A surface crowded with carboxylates is costly to bury, because each one gives up water and needs a polar partner in return. This site, on a MutT/NUDIX family protein from Planococcaceae, mixes such acidic groups with aromatic and aliphatic side chains, so a binder must accommodate both kinds of chemistry. Every structure and outcome here is a computed view of the interface, not a laboratory measurement.

The target sequence is: MEMSNWKGAAGVCINEKNEVLLVLQGVPGEEKKWTVPAGGIEGAETVEQCCTREFFEETGLSVRVIEKLSTRAGEYEDSKVSFEVVYFKVEVTGGEIVLHREDEWIADVAWKPIAEIRELEMTYPDDAELIESLAVQ

The starting antibody Fv is: VH: EVQLVESGGGLVQPGGSLRLSCAASGFTFNKLNTHWVRQAPGKGLEWVASISYRGSYTSYADSVKGRFTISADTSKNTAYLQMNSLRAEDTAVYYCARSYPFFILAALFYWGQGTLVTVSS VL: DIQMTQSPSSLSASVGDRVTITCRASQSIDDFLAWYQQKPGKAPKLLIYSATKLHSGVPSRFSGSRSGTDFTLTISSLQPEDFATYYCQQSLDVVLQRYTFGQGTKVEIK

Co-folded model of the target and the binder:
Amino acid sequence: MEMSNWKGAAGVCINEKNEVLLVLQGVPGEEKKWTVPAGGIEGAETVEQCCTREFFEETGLSVRVIEKLSTRAGEYEDSKVSFEVVYFKVEVTGGEIVLHREDEWIADVAWKPIAEIRELEMTYPDDAELIESLAVQ
Amino acid sequence: EVQLVESGGGLVQPGGSLRLSCAASGFTFNKLNTHWVRQAPGKGLEWVASISYRGSYTSYADSVKGRFTISADTSKNTAYLQMNSLRAEDTAVYYCARSYPFFILAALFYWGQGTLVTVSS
Amino acid sequence: DIQMTQSPSSLSASVGDRVTITCRASQSIDDFLAWYQQKPGKAPKLLIYSATKLHSGVPSRFSGSRSGTDFTLTISSLQPEDFATYYCQQSLDVVLQRYTFGQGTKVEIK
Repeated sequence: MEMSNWKGAAGVCINEKNEVLLVLQGVPGEEKKWTVPAGGIEGAETVEQCCTREFFEETGLSVRVIEKLSTRAGEYEDSKVSFEVVYFKVEVTGGEIVLHREDEWIADVAWKPIAEIRELEMTYPDDAELIESLAVQ
Repeated sequence: EVQLVESGGGLVQPGGSLRLSCAASGFTFNKLNTHWVRQAPGKGLEWVASISYRGSYTSYADSVKGRFTISADTSKNTAYLQMNSLRAEDTAVYYCARSYPFFILAALFYWGQGTLVTVSS
Repeated sequence: DIQMTQSPSSLSASVGDRVTITCRASQSIDDFLAWYQQKPGKAPKLLIYSATKLHSGVPSRFSGSRSGTDFTLTISSLQPEDFATYYCQQSLDVVLQRYTFGQGTKVEIK
């Protein structure tokens, strides 16, 4: 009886104005919520490679990984499934924001002031504390 | 507007080959897994094969393993099903469908209209 | 593979009836179950995902529920356009796991 593992990465990108790059996304037809760019590992890539790939695919921005921040994990015991998302601090190296208007999955890609993060409906509310801890004083 | 359009079906003899195509259009979010689901005349739905959106993972039903190959060409927004060593029991309408890659959202949100494959002497 | 057993295989009902279709999984699948509607000569379309969540554009008379490994699709007040065949599907996808459909339930006009 083996536990199936889903593993992914998320990128926290903060600019010089203390804004974090977020994606407003969710299932078509349901209320969408803000989240950091994230996704699952594909093939033989590392978690760091997954982070930069997912960030680019969701936002159009190229980034590099600066450091690991934390890990979000959980289990679906009935189905014997576990998941793990590694959060990285990332920095823009190029590209331009691309908005995916027609997919109905992504409604917006935007820099959001960290000072206002607690007012946003976040998919993972605990991300707000992590993001606030990274603000430049 | 998003669409999936299958093509490549037709009449083929047992032992023959066909290649089905699933052309996607209108999708601006390209992180969708692609699936082939078939339906024999008068019968229910049967999953056939799946491919992850980057092509890293594939999966096949036992009934087709070793005979069918799923693939994708992201530059053309098209997935393929190469069907070899066809048998009469492969006769069906073949649908392509797409799911989101996060495991809790793996239902088939998008479907094409199907292409008929008839395997007959 | 996980087996999905639907019941009944067919039913007859009148417009306005409450219709209930059941799907049983051969082992636990949590909430990873989808329901589809298919009309003759047409592709299936998604009604319910994650056992209970209504897909956009699907009328609110459709609902899904779970009790253990038993899943139920309910149509609260059957309409003429609801005469169709309904399929459940195990929809867990951890690294493209194998998918299975129920045998289908045909809902016919009485």

Binder residues are marked HC (heavy chain) or LC (light chain), and all others belong to the target. Numbering is sequential along each chain, without an antibody scheme. Each mutant is built from, and compared with, the template, meaning the best design so far.

Let's talk about HC Phe29His/Asn30Ser/Arg54Leu. It is predicted to hurt binding. In the template, HC Phe29 rests on target Asp103 and Trp105, HC Asn30 has no lasting partner, and HC Arg54 forms a salt bridge with Glu57 while lying near the like-charged Arg53. The mutant cannot be placed reliably on the target, so the contacts do not reveal which mutation is responsible. The template stays.

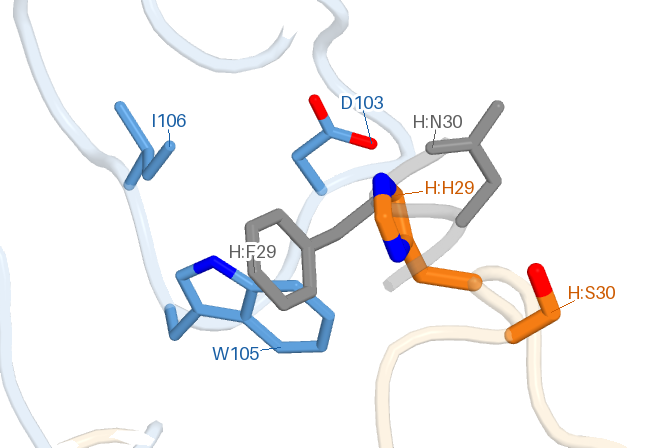
HC Phe29His/Asn30Ser is shown with old side chains in gray, new ones in orange, and target Asp103, Trp105 and Ile106 in blue. Each close-up shows one of several predicted models, with close polar atoms joined by dashes; only those that persist from model to model count as bonds in the text.

When LC Tyr49Val/Ser56His is introduced, the modelled complex is far weaker. LC Tyr49, a framework residue, lies against target Val27 and Glu30, while LC Ser56 grazes Pro28 and Gly29. Valine may be too short to replace the ring, or histidine may crowd the loop, but no dependable structure settles the matter. Neither is kept.

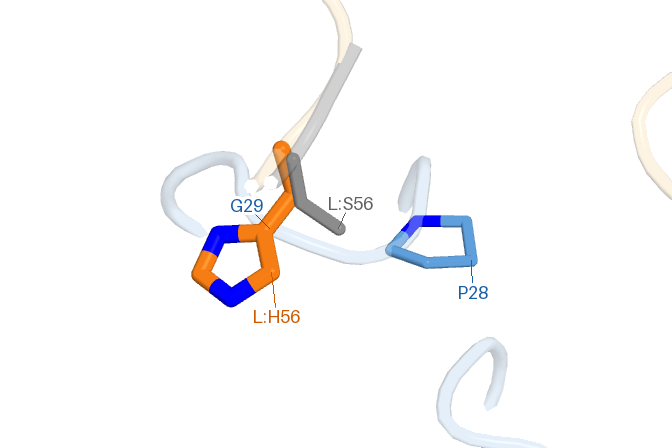
LC Ser56His is overlaid on the template's pose beside target Pro28 and Gly29.

With HC Tyr53Phe/Tyr110Phe and LC Tyr49Phe in place, predicted binding falls. Each mutation removes a hydroxyl. HC Tyr53 hydrogen-bonds to target Glu54, whereas HC Tyr110 only brushes Pro28 and LC Tyr49 contributes packing. Losing that hydrogen bond is a plausible cause, although the mutant's placement is uncertain. The tyrosines remain.

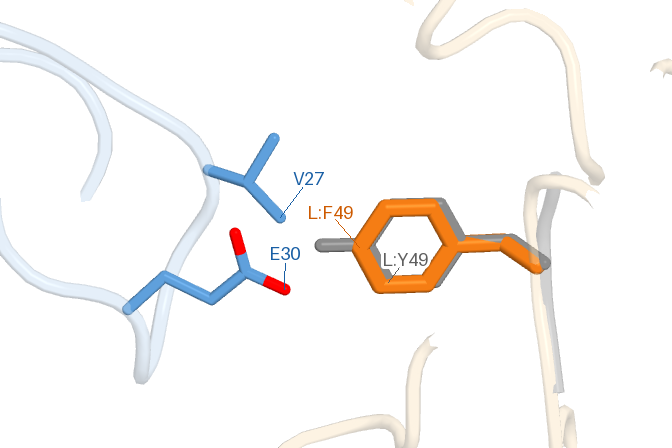
LC Tyr49Phe is overlaid on the template's pose beside target Val27 and Glu30.

Compared with the template, the binder carrying HC Ser56Arg/Tyr110Asp shows a large loss of predicted affinity and is set aside. HC Ser56 sits against target Glu42, where arginine offers a complementary charge but may not fit. HC Asp110 replaces a ring near Pro28 and adds negative charge facing an acidic site. Without a trustworthy bound structure, both explanations are conjecture.

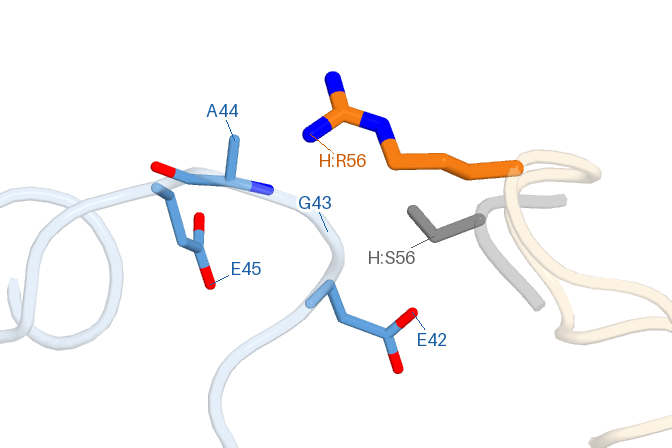
HC Ser56Arg is overlaid on the template's pose near target Glu42, Gly43, Ala44 and Glu45.

The predicted binding outcome for HC Asn30Ser/Phe103Pro with LC Asp30Ser is a gain over the template. HC Phe103 contacts target Tyr76, Val81 and Phe83, whereas the proline meets Trp6 and Tyr76. LC Ser30 settles against Tyr76, which the aspartate only grazes, and HC Ser30 still lacks a steady partner. Elsewhere, HC Ser56 hydrogen-bonds to Glu42 and LC Arg66 pairs with Glu77. Removing a carboxylate may ease the approach to that acidic loop. This mutant becomes the template.

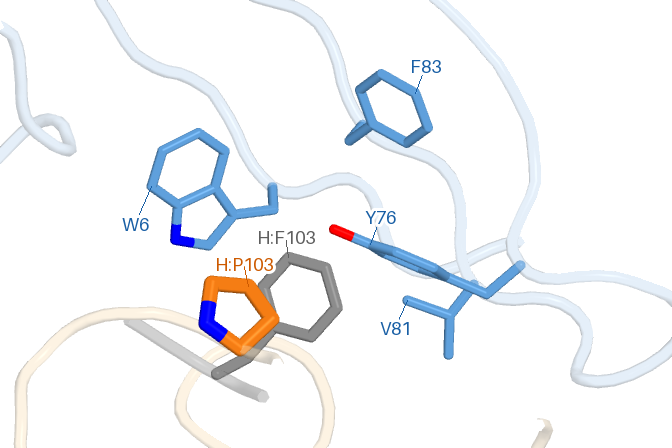
HC Phe103Pro is shown with target Trp6, Tyr76, Val81 and Phe83.

Let's talk about HC Pro103Ser. It is expected to hurt binding. Serine gives up the proline's packing against target Trp6 and Tyr76, and the losses spread: HC Leu105 leaves Val27 and Trp105, and LC Ser30 loosens from Tyr76. Proline restricts backbone rotation, so it may shape this loop, CDR-H3, as well as supply nonpolar surface. It stays.

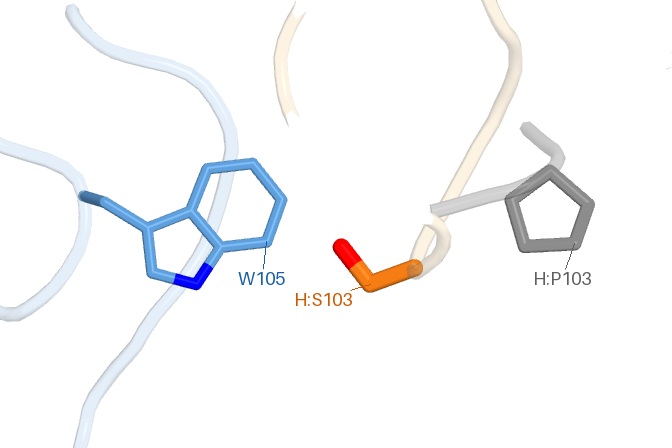
HC Pro103Ser is shown with target Trp105, the template overlaid on the mutant's pose.

When HC Phe29Met and LC Phe32Trp/His55Pro are introduced, the predicted complex is much weaker. In the template, HC Phe29 meets target Trp105, LC Phe32 meets Tyr76, and LC His55 skims Glu30. Altered aromatic packing or a backbone strained by proline could be responsible, but no convincing bound arrangement emerges to distinguish them. The mutant is dropped.

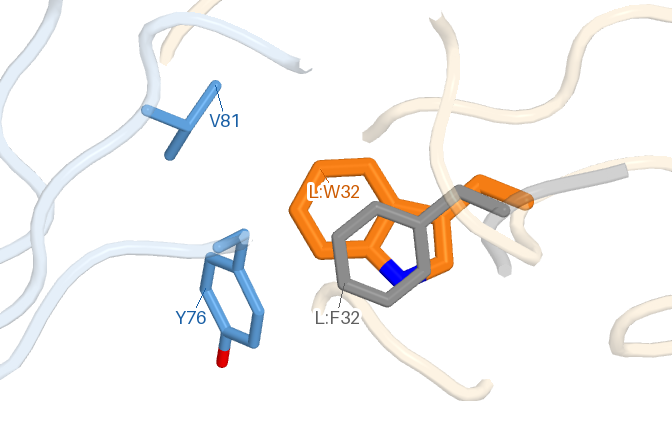
LC Phe32Trp is shown with target Tyr76 and Val81.

With HC Phe102Asn in place, computed binding stays about level. The phenylalanine lies against target Trp105, which asparagine scarcely reaches. Meanwhile, HC Thr28 gains hydrogen bonding and packing with Glu104, possibly offsetting the loss. A level outcome can thus conceal an exchange of contacts. The template keeps HC Phe102.

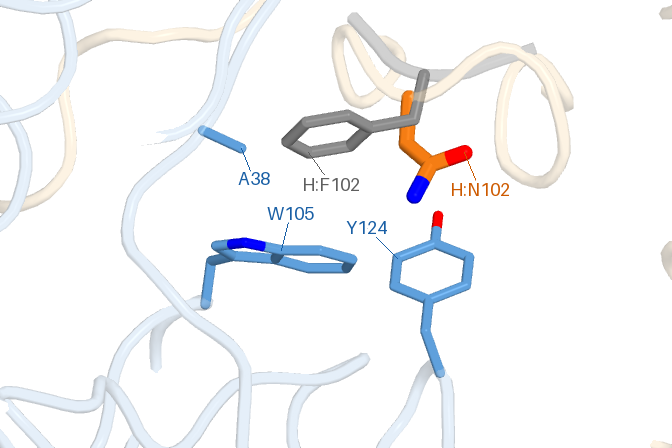
HC Phe102Asn is shown with target Ala38, Trp105 and Tyr124.

Compared with the template, the binder carrying HC Pro103Phe and LC Ser30Asp shows a loss of predicted affinity. HC Phe103 keeps target Trp6 but trades Tyr76 for Phe83. LC Asp30 still touches Tyr76, yet the salt bridge from LC Arg66 to Glu77 disappears. Both mutations restore starting residues, so at least one of HC Pro103 and LC Ser30 appears useful. The template retains both.

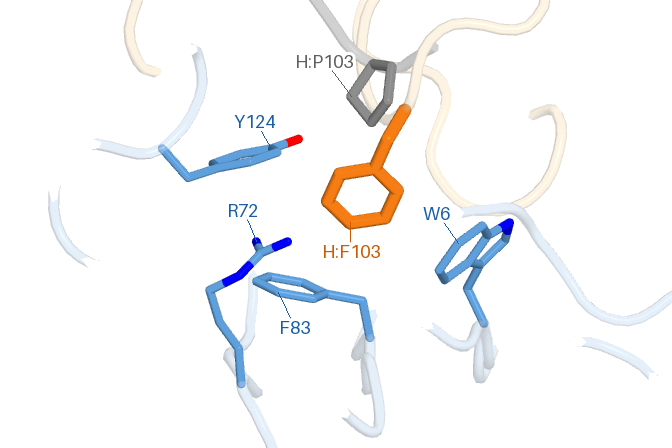
HC Pro103Phe is shown with target Trp6, Arg72, Phe83 and Tyr124, the template overlaid on the mutant's pose.

The computed binding outcome for HC Phe29His/Tyr100Arg is a gain. Where HC Phe29 leans on target Trp105, histidine hydrogen-bonds to His100 and packs against it and Asp103, while its backbone bonds to those of Glu102 and Glu104. HC Arg100 keeps the tyrosine's contact with Trp105 but not Pro28. The binder shifts, bringing HC Phe27 onto the target and shedding some CDR-H3 packing. Added polarity and positive charge may suit this acidic loop, though neither mutation earns sole credit. Both enter the template.

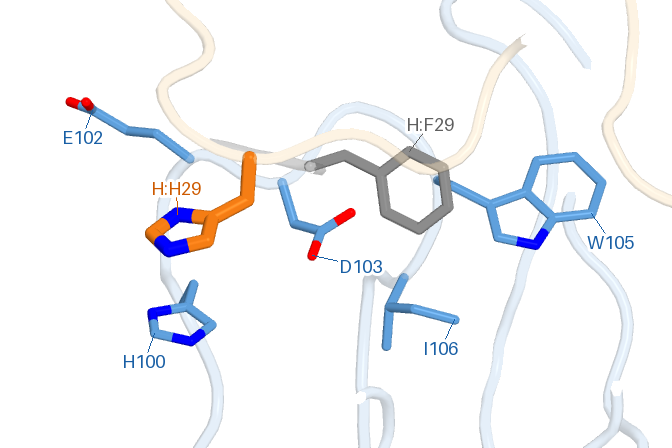
HC Phe29His is shown with target His100, Glu102, Asp103, Trp105 and Ile106.

Let's talk about LC Phe32Tyr/Leu92Phe/Val94His. It is predicted to hurt binding. LC Tyr32 loses the contact with target Tyr76, LC residue 92 moves from Val81 to Tyr76, and LC residue 94 keeps Val81 but swaps Ser4 for Tyr76. The larger side chains may compete for space: the binder shifts, and HC Phe27 loses packing while HC Tyr57 reaches Met1, Met3 and Trp6. None is carried forward.

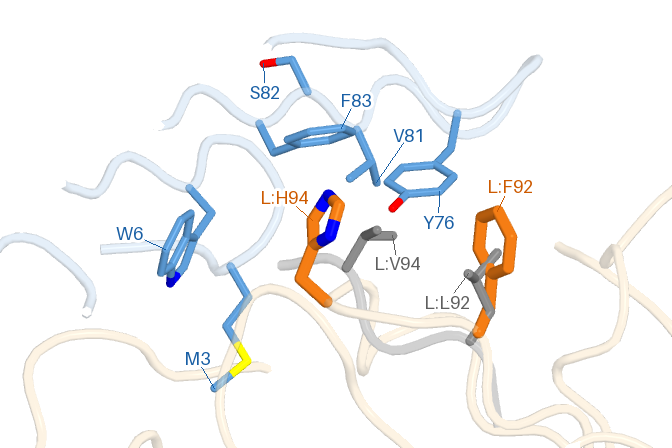
LC Leu92Phe/Val94His is shown with target Trp6, Tyr76, Val81 and Phe83, the template overlaid on the mutant's pose.

When HC Tyr53Lys/Arg54Gln and LC Ser30Leu are introduced, the modelled complex is far weaker. HC Tyr53 hydrogen-bonds to target Glu54 and Glu57, but lysine hardly reaches Glu57 despite its charge. HC Gln54 replaces the salt bridge to Glu57 with a hydrogen bond, and LC Leu30 firms up a glancing contact with Tyr76 as the binder shifts. Losing the tyrosine's bonds is again a plausible cause. The template stands.

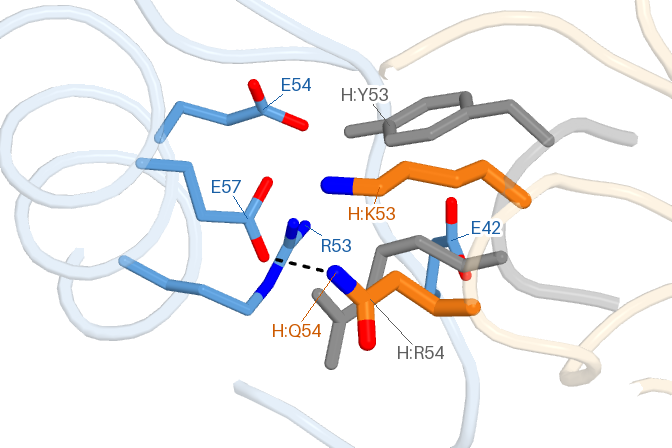
HC Tyr53Lys/Arg54Gln is shown with target Glu42, Arg53, Glu54 and Glu57.

With HC Thr28Arg/Leu32Ile and LC Ser30Asp in place, predicted binding falls sharply. HC Arg28 reaches target His100 and Arg101 but loses the threonine's backbone bond to Glu102. HC Leu32 nestles against Val27, Glu104 and Trp105, whereas isoleucine, branched nearer the backbone, holds none of them. HC Phe27 also loses packing. A new hydrogen bond from LC Asp30 to Ser79 apparently cannot compensate, and the mutant is discarded.

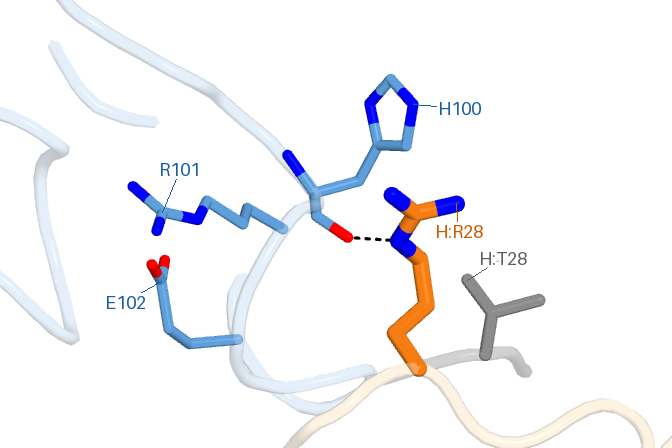
HC Thr28Arg is shown with target His100, Arg101 and Glu102.

Compared with the template, the binder carrying HC Lys31Tyr shows a large loss of computed affinity. HC Lys31 forms salt bridges with target Glu54, Glu57 and Glu58 and lies against Trp105. A bulky, neutral tyrosine cannot balance those charges, and the mutant has no reliable placement. Since this mutation comes alone, it strongly suggests that the lysine is an anchor. The lysine stays.

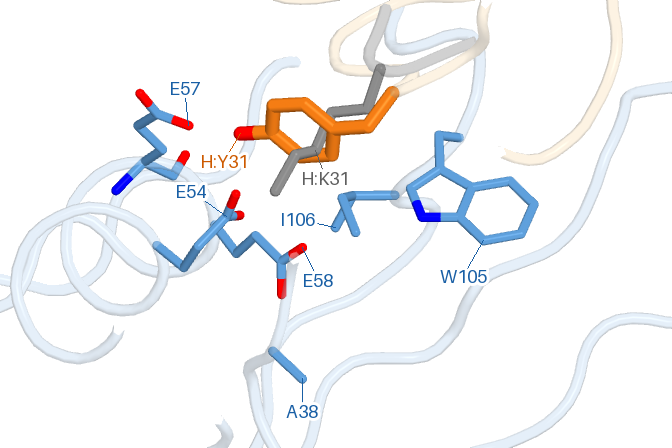
HC Lys31Tyr is overlaid on the template's pose near target Glu54, Glu57, Glu58 and Trp105.

The predicted binding outcome for HC Arg54Leu is a gain, and it joins the template. Leucine surrenders the salt bridge to target Glu57 but keeps the packing against Glu42 and Arg53, probably relieving repulsion from the latter. HC Ser56 and HC Tyr57 gain hydrogen bonds to the Gly43 backbone, although HC Phe27 and HC Thr28 lose some contacts. The same mutation appears in the first, weaker-ranked mutant, so its companions or the surrounding sequence seem to matter.

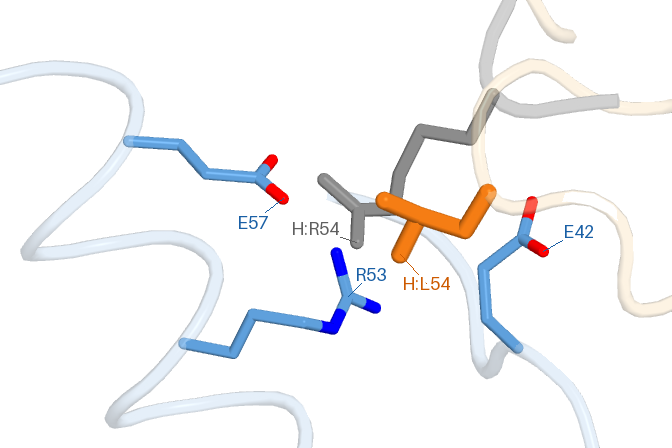
HC Arg54Leu is shown with target Glu42, Arg53 and Glu57.

This last template is the best design overall and is predicted to bind far better than the start. It carries HC Phe29His/Asn30Ser/Arg54Leu/Tyr100Arg/Phe103Pro and LC Asp30Ser.

Its sequence is: VH: EVQLVESGGGLVQPGGSLRLSCAASGFTHSKLNTHWVRQAPGKGLEWVASISYLGSYTSYADSVKGRFTISADTSKNTAYLQMNSLRAEDTAVYYCARSRPFPILAALFYWGQGTLVTVSS VL: DIQMTQSPSSLSASVGDRVTITCRASQSISDFLAWYQQKPGKAPKLLIYSATKLHSGVPSRFSGSRSGTDFTLTISSLQPEDFATYYCQQSLDVVLQRYTFGQGTKVEIK

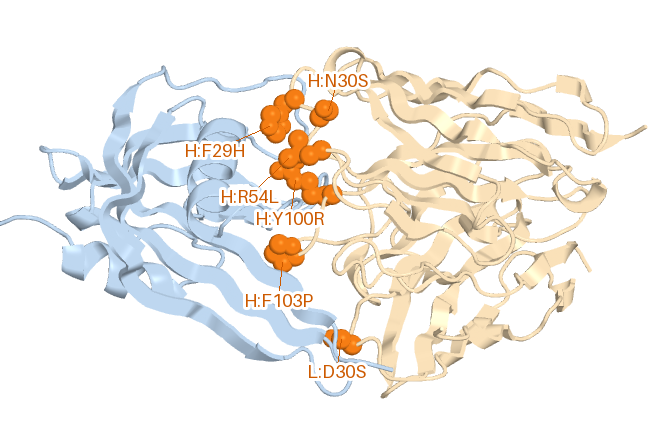
The final complex is shown with the target in pale blue, the binder in pale orange and side chains that differ from the start as orange spheres.

For this target, the predictions favor precisely placed charge. HC Lys31 pairs with target Glu54 and Glu58, and LC Arg66 with Glu77, while neutral HC Leu54 does better than arginine beside Arg53. Hydrogen bonds secure the neighboring surface, with HC Tyr53 engaging the helix and HC Ser52, HC Ser56 and HC Tyr57 holding the loop around Glu42.

They also favor fitted nonpolar contacts: rigid HC Pro103 on target Trp6, LC Phe32 on Tyr76, LC Tyr49 on Val27, and aliphatic LC Leu92 and LC Val94 on Val81. Polar HC His29 by His100, long HC Arg100 on Trp105 and small, neutral LC Ser30 are supported only as parts of combinations. The clearest things to avoid are tyrosine in place of HC Lys31 and serine in place of HC Pro103. Less directly, the predictions discourage replacing HC Tyr53 or HC Leu32, returning an acid to LC position 30, and adding light-chain bulk around target Tyr76.